The binder covers a helical surface of the Spo0E-like sporulation regulatory protein from Sporomusa, where leucine, isoleucine and tyrosine side chains lie among charged glutamates, lysines and arginine. All structures described here are computed, and every statement about binding is drawn from those models rather than from measurement.

Target sequence: MCGMNWYREEMERAEEDLNRLNELLVMLEERYKLSPDADPSILAGLSSDIIAVYKEIRWRKDMLLTPKSPQDK

Starting antibody Fv: VH: QVQLQESGPGLVKPSETLSLTCSISGVLGLIYEVSWIRQSPGKGLEWIGYIDRLGDSSYNPSLKSRLTISVDTSKNQFSLKITSVTAADTAVYYCASRTFVGLDALAYWGQGTPVTVSS VL: EIVLTQSPATLSVSPGGRASLSCRASQSVLSSLSWYQQKPGQAPRLVIYGASKRATDISPRFSGSRSGTDFNLTISRMQSGDFAVYFCQQSLVYPFTFGQGTKLEIK

Structure prediction before any mutation:
Amino acid sequence: MCGMNWYREEMERAEEDLNRLNELLVMLEERYKLSPDADPSILAGLSSDIIAVYKEIRWRKDMLLTPKSPQDK
Amino acid sequence: QVQLQESGPGLVKPSETLSLTCSISGVLGLIYEVSWIRQSPGKGLEWIGYIDRLGDSSYNPSLKSRLTISVDTSKNQFSLKITSVTAADTAVYYCASRTFVGLDALAYWGQGTPVTVSS
Amino acid sequence: EIVLTQSPATLSVSPGGRASLSCRASQSVLSSLSWYQQKPGQAPRLVIYGASKRATDISPRFSGSRSGTDFNLTISRMQSGDFAVYFCQQSLVYPFTFGQGTKLEIK
Repeated sequence: MCGMNWYREEMERAEEDLNRLNELLVMLEERYKLSPDADPSILAGLSSDIIAVYKEIRWRKDMLLTPKSPQDK
Repeated sequence: QVQLQESGPGLVKPSETLSLTCSISGVLGLIYEVSWIRQSPGKGLEWIGYIDRLGDSSYNPSLKSRLTISVDTSKNQFSLKITSVTAADTAVYYCASRTFVGLDALAYWGQGTPVTVSS
Repeated sequence: EIVLTQSPATLSVSPGGRASLSCRASQSVLSSLSWYQQKPGQAPRLVIYGASKRATDISPRFSGSRSGTDFNLTISRMQSGDFAVYFCQQSLVYPFTFGQGTKLEIK
């Protein structure tokens, strides 16, 4: 009933968010690839954005349905 | 444009250390993580672990106590070490990267390097 | 860890035919499932990611689908280059795991 519907909606939302972040990551990577001669500050900004989105996706995957994954130093 | 290539000794004696290197060429600014995978007739494809350029890593628990994965960003090289090897570590070893497909899959693979553990 | 069970172990298909390969996950992996093709002496090649998205340069004859924890790879109009071993892989929960493979062979 209410609890089952809430759980399904949370999972669908989480998956949709991951899909959008993956699309953003790929788009930023393609932009970086197409800009080899760009201003170094622009390339640094793209690299920073790529890293931030990568970390967000990894964090969200770690937080989903299972306990936090083992992390080796 | 991304190319990965594994290298290292093909023969390792039992109890010694297996040591492999993955060299990357192409659009180097886009390779943020490398995964290591091995394949054997007995165990099929086995994920060993990954490391990224930010220092985050994850290891398969079955290998964790014997395993070191590292990166040398100045050389664009990723390394794999497995200590105290046995015949069970005989496999073809691959390095792979997910770039351009998000974090869901491995789009680029090296050719693989066979490693035999034998006296 | 998540076990991926592929079926059948071997599938015989005539050229021009249609193949359907199954991968079942022991728990939810959402859509974090990919399919790889491997030919003798070669590394695996990514064909499907995100359960249903085709990788670069993969023919639309390849199609992936998900129903809960059940995933399918369908190959229509089989060509000689499609006969290989196919593996599924989940990439949601560490350790990432592969299925044991389905060998797709000429009938």

Antibody residues are marked HC (heavy chain) or LC (light chain) and numbered sequentially along each chain. Each variant is built on and compared with the current lead, initially the starting Fv, and its mutations are carried forward only if it becomes the lead.

## Variant 1: HC Leu103Ile + LC Leu92Val

HC Leu103 in CDR-H3 rests against target Tyr54, Ile57 and Arg58 and makes backbone hydrogen bonds to Asn22 and Lys61, while LC Leu92 in CDR-L3 grazes target Lys61. The pair of mutations is expected to reduce affinity. No reliable binding pose emerges. Both add β-branching, which may strain the loops, but their effects cannot be separated.

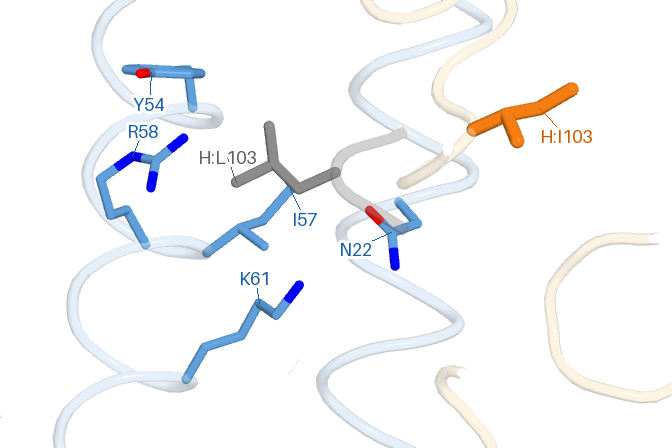
HC Leu103Ile is overlaid on the earlier pose, with the old side chain gray, the new one orange, and target Asn22, Tyr54, Ile57, Arg58 and Lys61 blue. Throughout, dashed lines are the polar contacts of just the one model drawn; a bond that most other predictions lack is treated as absent in the text.

## Variant 2: LC Leu30Pro + LC Val93Ala

LC Leu30 in CDR-L1 contacts target Met11, whereas LC Val93 in CDR-L3 has no consistent partner. This variant is a much poorer predicted binder. Its placement is uncertain; proline may distort CDR-L1, although the alanine could also contribute.

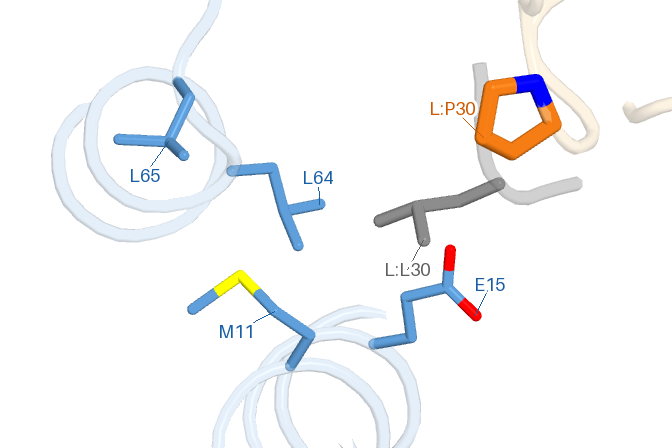
LC Leu30Pro is shown with target Met11, Glu15, Leu64 and Leu65.

## Variant 3: LC Leu30Phe + LC Tyr94Phe

LC Leu30 touches target Met11, and LC Tyr94 in CDR-L3 hydrogen-bonds to target Arg58. Together the mutations are expected to enhance affinity, and the variant becomes the current lead. LC Phe30 spans target Met11, Ala14, Glu15, Leu18 and Leu64, while LC Phe94 gives up the hydrogen bond. Fuller coverage of this largely hydrophobic patch plausibly explains the gain, though neither mutation is tested alone.

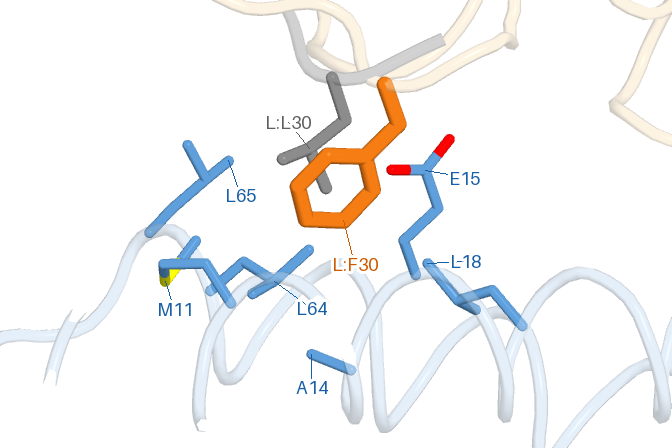
LC Leu30Phe is shown with target Met11, Ala14, Glu15, Leu18 and Leu64.

## Variant 4: LC Phe30Arg

Arginine replaces the ring covering the patch around target Met11, Leu18 and Leu64. The change is expected to reduce affinity sharply. The complex cannot be modelled with confidence, probably because a charged group is costly to bury among these side chains, even with target Glu15 nearby.

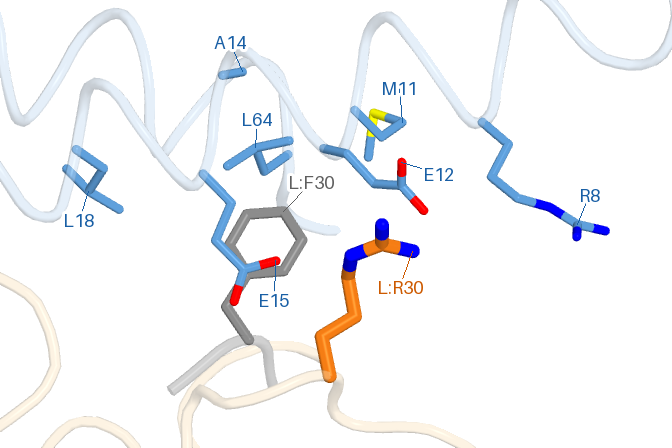
LC Phe30Arg is shown with target Met11, Glu12, Glu15, Leu18 and Leu64.

## Variant 5: HC Gly29Ser

HC Gly29 in CDR-H1 makes only glancing contact with target Tyr32. The serine variant is a far poorer predicted binder. It lies against that tyrosine and hydrogen-bonds to it, while HC Leu30 loses target Glu29 and LC Phe30 loses target Ala14. With other contacts also gained, these shifts do not explain so large a drop; the loop may need glycine's backbone freedom.

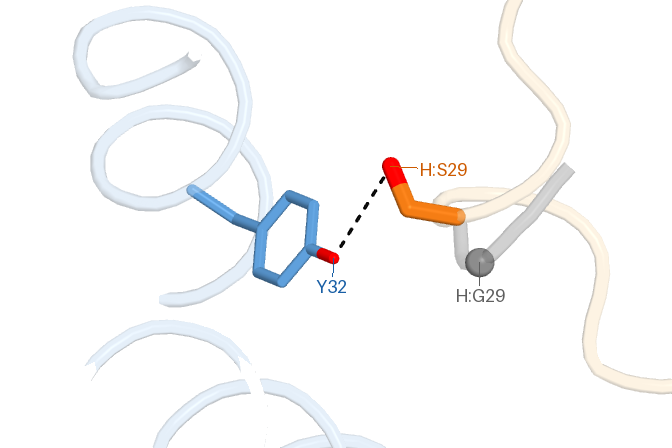
HC Gly29Ser is shown with target Tyr32.

## Variant 6: HC Val101Thr

HC Val101 in CDR-H3 brushes target Val26 and Glu29. Threonine, similar in shape but polar, is expected to reduce affinity. HC Thr101 and HC Gly102 gain backbone hydrogen bonds to target Glu29, but those from HC Leu103 to target Asn22 and LC Ser31 to target Glu15 disappear. In this lead, the mutation may reseat the binder unfavorably.

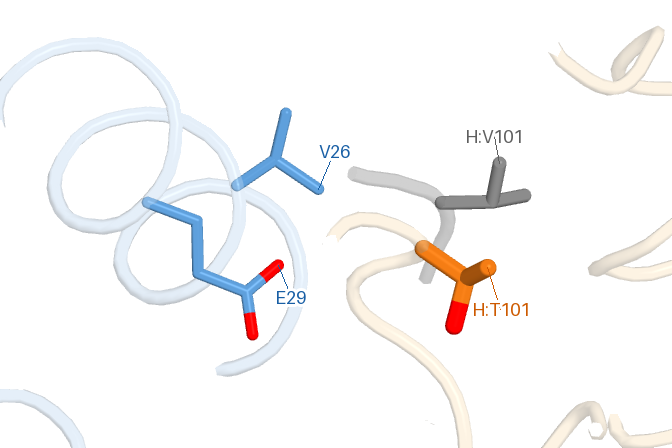
HC Val101Thr is shown with target Val26 and Glu29.

## Variant 7: HC Gly29Ser + HC Phe100Val

HC Gly29 skims target Tyr32. HC Phe100 in CDR-H3 lies across target Glu29, Glu30 and Lys33, with a backbone hydrogen bond to Glu29. The combination is a much poorer predicted binder, with no dependable pose. Because the serine alone causes a large drop, the cost of removing the ring is unknown.

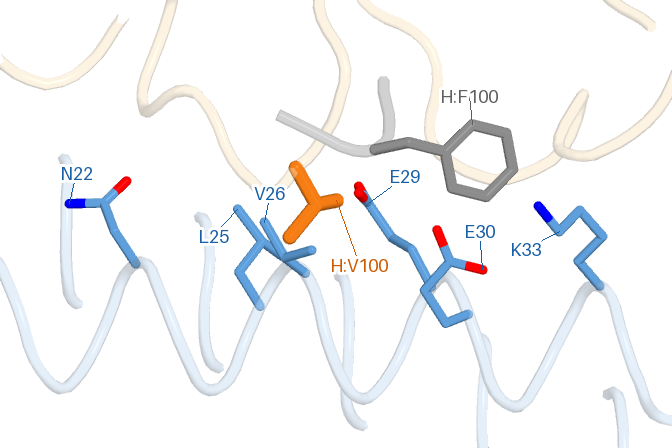
HC Phe100Val is overlaid on the earlier pose, with target Val26, Glu29, Glu30 and Lys33.

## Variant 8: HC Tyr32Arg

In the current lead, HC Tyr32 of CDR-H1 sits against target Tyr54. Arginine is expected to reduce affinity greatly. No trustworthy pose results. A positive charge may be ill suited to a site near the target's hydrophobic Ile50 and Ile51 and basic Lys55.

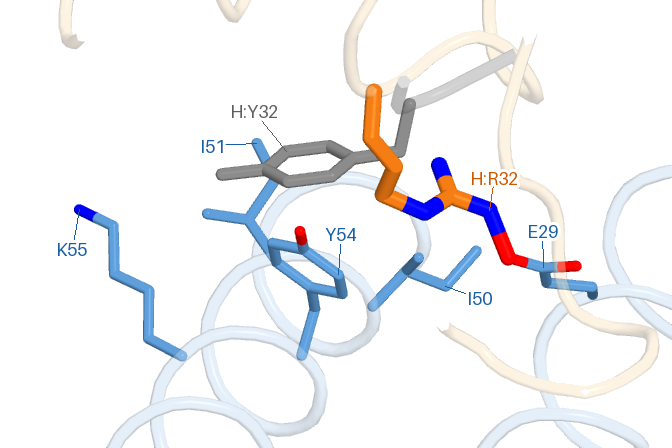
HC Tyr32Arg is shown with target Glu29, Ile50, Ile51, Tyr54 and Lys55.

## Variant 9: HC Leu30Pro

HC Leu30 in CDR-H1 contacts target Glu29 and Tyr32. The proline variant is a better predicted binder and takes over as the current lead. HC Pro30 nestles against target Tyr32, Ser47 and Ile50. HC Val27 now reaches target Lys33, and HC Ile31 meets target Ile51 and Tyr54, as HC Tyr32 leaves the latter. Proline's restricted backbone may favor a loop shape that fits this surface more closely.

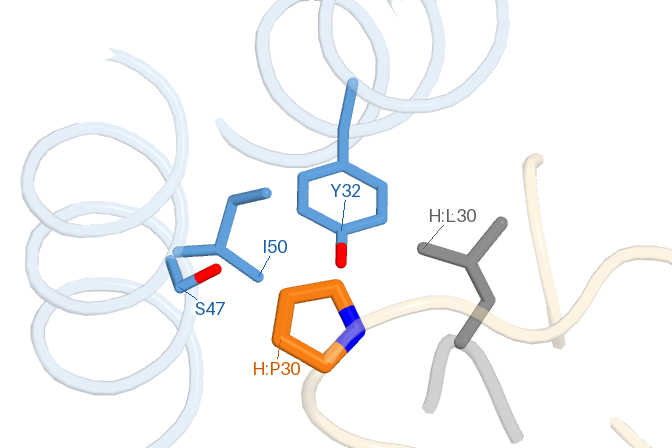
HC Leu30Pro is shown with target Tyr32, Ser47 and Ile50, the previous binder overlaid on the new pose.

## Variant 10: HC Ile31Val + LC Phe30Gly

HC Ile31 touches target Ile51 and Tyr54, and LC Phe30 covers the patch around target Leu18. Shrinking both is expected to reduce affinity substantially. Valine keeps its partners, but glycine retains only a faint contact with target Glu15, and HC Val27 loses target Lys33. The missing ring is the likelier cause, although it is not isolated here.

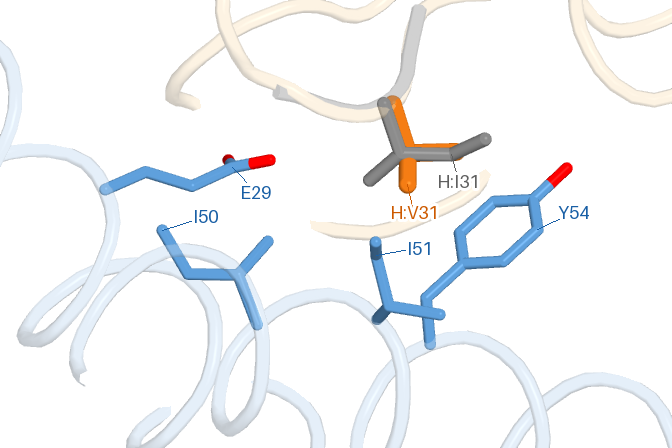
HC Ile31Val is shown with target Glu29, Ile50, Ile51 and Tyr54.

## Variant 11: HC Asp104Ser

HC Asp104 in CDR-H3 forms a salt bridge with target Lys61 and a hydrogen bond to target Asn22. Serine gives a poorer predicted binder. It makes no persistent contact, suggesting that a carboxylate is valuable beside this basic part of the target.

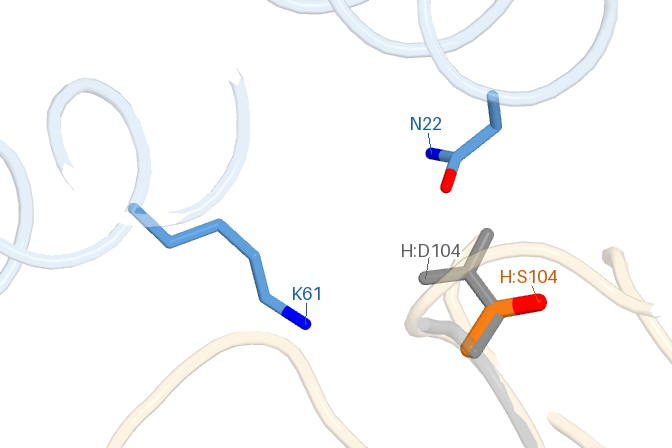
HC Asp104Ser is shown with target Asn22 and Lys61.

## Variant 12: HC Val101Thr

This mutation recurs in the lead carrying HC Pro30, where HC Val101 lightly touches target Asn22 and Val26. Predicted affinity is essentially unchanged. Threonine merely grazes target Val26, without the hydrogen-bond rearrangement of variant 6, so its effect appears to depend on the surrounding loops.

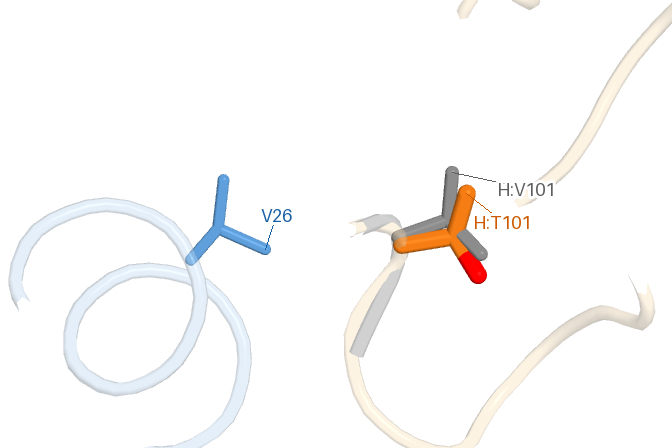
HC Val101Thr is shown with target Val26.

## Variant 13: HC Ile31Lys

HC Ile31 in CDR-H1 leans on target Ile51 and Tyr54. Lysine is expected to reduce affinity markedly. It keeps only the tyrosine contact, while HC Asp52 loses its hydrogen bond to that residue and HC Val27 loses target Lys33. A long, charged side chain probably unsettles this hydrophobic site and its neighbors.

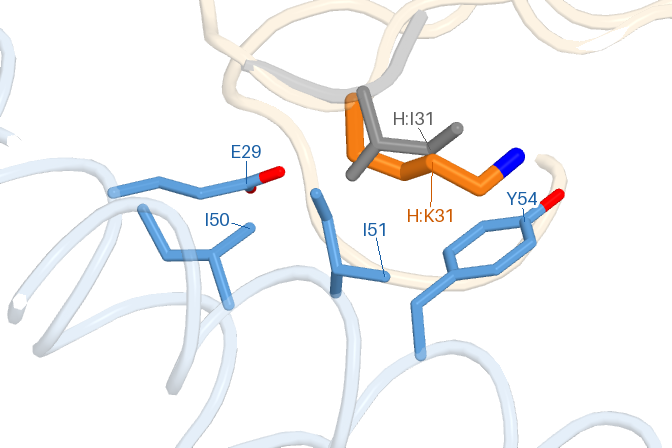
HC Ile31Lys is shown with target Glu29, Ile50, Ile51 and Tyr54.

## Variant 14: LC Ser31Lys

LC Ser31 in CDR-L1 hydrogen-bonds to target Glu15 through both backbone and side chain. The lysine variant is a comparable predicted binder, and the current lead stays. Lysine only skirts target Glu15 and Asn19, forming no salt bridge. The serine's bonds may contribute little, or loose charge attraction may offset their loss.

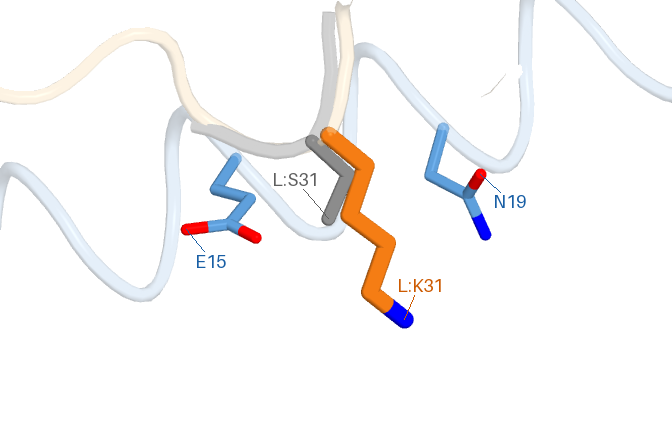
LC Ser31Lys is shown with target Glu15 and Asn19.

## Variant 15: LC Phe30Leu + LC Phe94Tyr

LC Phe30 spans the patch around target Leu18, while LC Phe94 just reaches target Leu65. Restoring both starting residues is expected to reduce affinity. LC Tyr94 regains its hydrogen bond to target Arg58, but LC Leu30 contacts only target Met11, and LC Leu92 loses target Leu64. As in variant 3, broad packing seems to outweigh that bond.

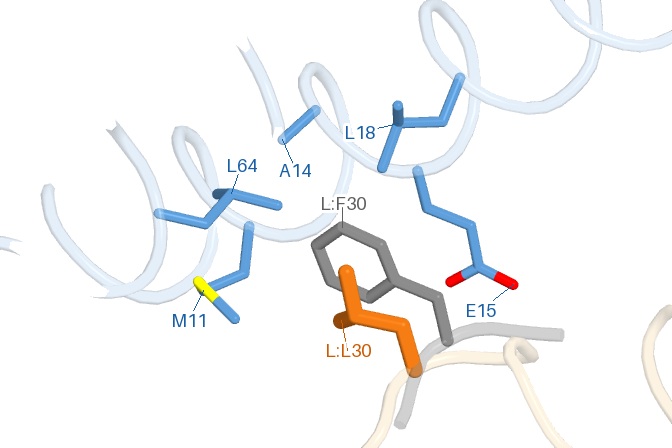
LC Phe30Leu is shown with target Met11, Ala14, Glu15, Leu18 and Leu64.

## Variant 16: LC Ser32Tyr

LC Ser32 in CDR-L1 has no stable contact with the target. Tyrosine is expected to enhance affinity, and this variant becomes the current lead. The new side chain lies against target Leu18 and Lys61 and hydrogen-bonds to Asn22, while HC Asp104 gains a salt bridge with target Arg58. Filling unused space apparently outweighs the contacts lost from HC Ile31 to target Ile51 and from HC Leu103 to target Tyr54 and Ile57.

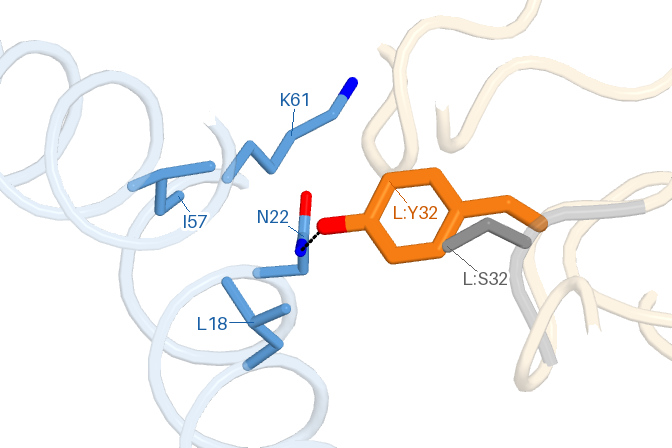
LC Ser32Tyr is shown with target Leu18, Asn22, Ile57 and Lys61.

## Final design and target preferences

Variant 16 is the best design overall, carrying HC Leu30Pro + LC Leu30Phe + LC Ser32Tyr + LC Tyr94Phe. It is a far better predicted binder than the starting Fv, although confidence in its modelled interface is moderate.

Final Fv: VH: QVQLQESGPGLVKPSETLSLTCSISGVLGPIYEVSWIRQSPGKGLEWIGYIDRLGDSSYNPSLKSRLTISVDTSKNQFSLKITSVTAADTAVYYCASRTFVGLDALAYWGQGTPVTVSS VL: EIVLTQSPATLSVSPGGRASLSCRASQSVFSYLSWYQQKPGQAPRLVIYGASKRATDISPRFSGSRSGTDFNLTISRMQSGDFAVYFCQQSLVFPFTFGQGTKLEIK

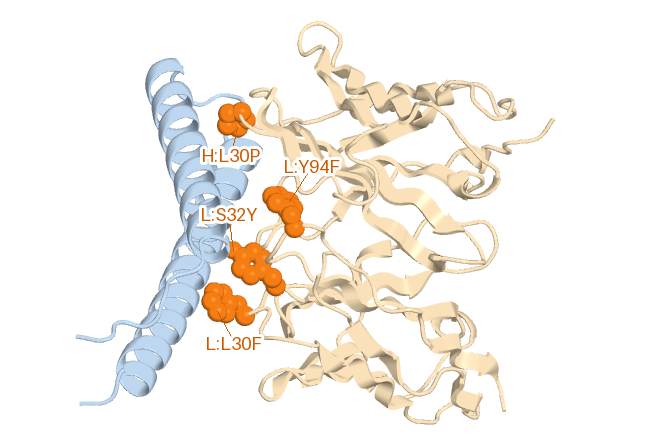
The final complex is shown with the target pale blue, the binder pale orange, and side chains that differ from the start as orange spheres.

The predictions favor aromatic side chains in CDR-L1: phenylalanine at LC position 30 over target Ala14, Leu18 and Leu64, and tyrosine at LC position 32, which combines packing with a hydrogen bond to target Asn22. In CDR-H1 they favor glycine at HC position 29, proline at 30 and a hydrophobic residue at 31, facing target Tyr54.

Complementary charges accompany this packing. Aspartate is preferred over serine at HC position 104, opposite target Arg58 and Lys61. The model also pairs HC Glu33 with target Arg58, HC Arg98 with target Glu29, LC Lys53 with target Glu23 and LC Arg66 with target Glu15, though no variant tests these.

The predictions disfavor positive charges at LC position 30 and HC positions 31 and 32, and every variant that removes the ring of LC Phe30 fares worse. LC position 31 tolerates lysine, whereas threonine at HC position 101 is neutral at best. An added hydrogen bond alone is an unreliable guide to predicted affinity; the favored designs place well-fitting rings against the target's hydrophobic patches.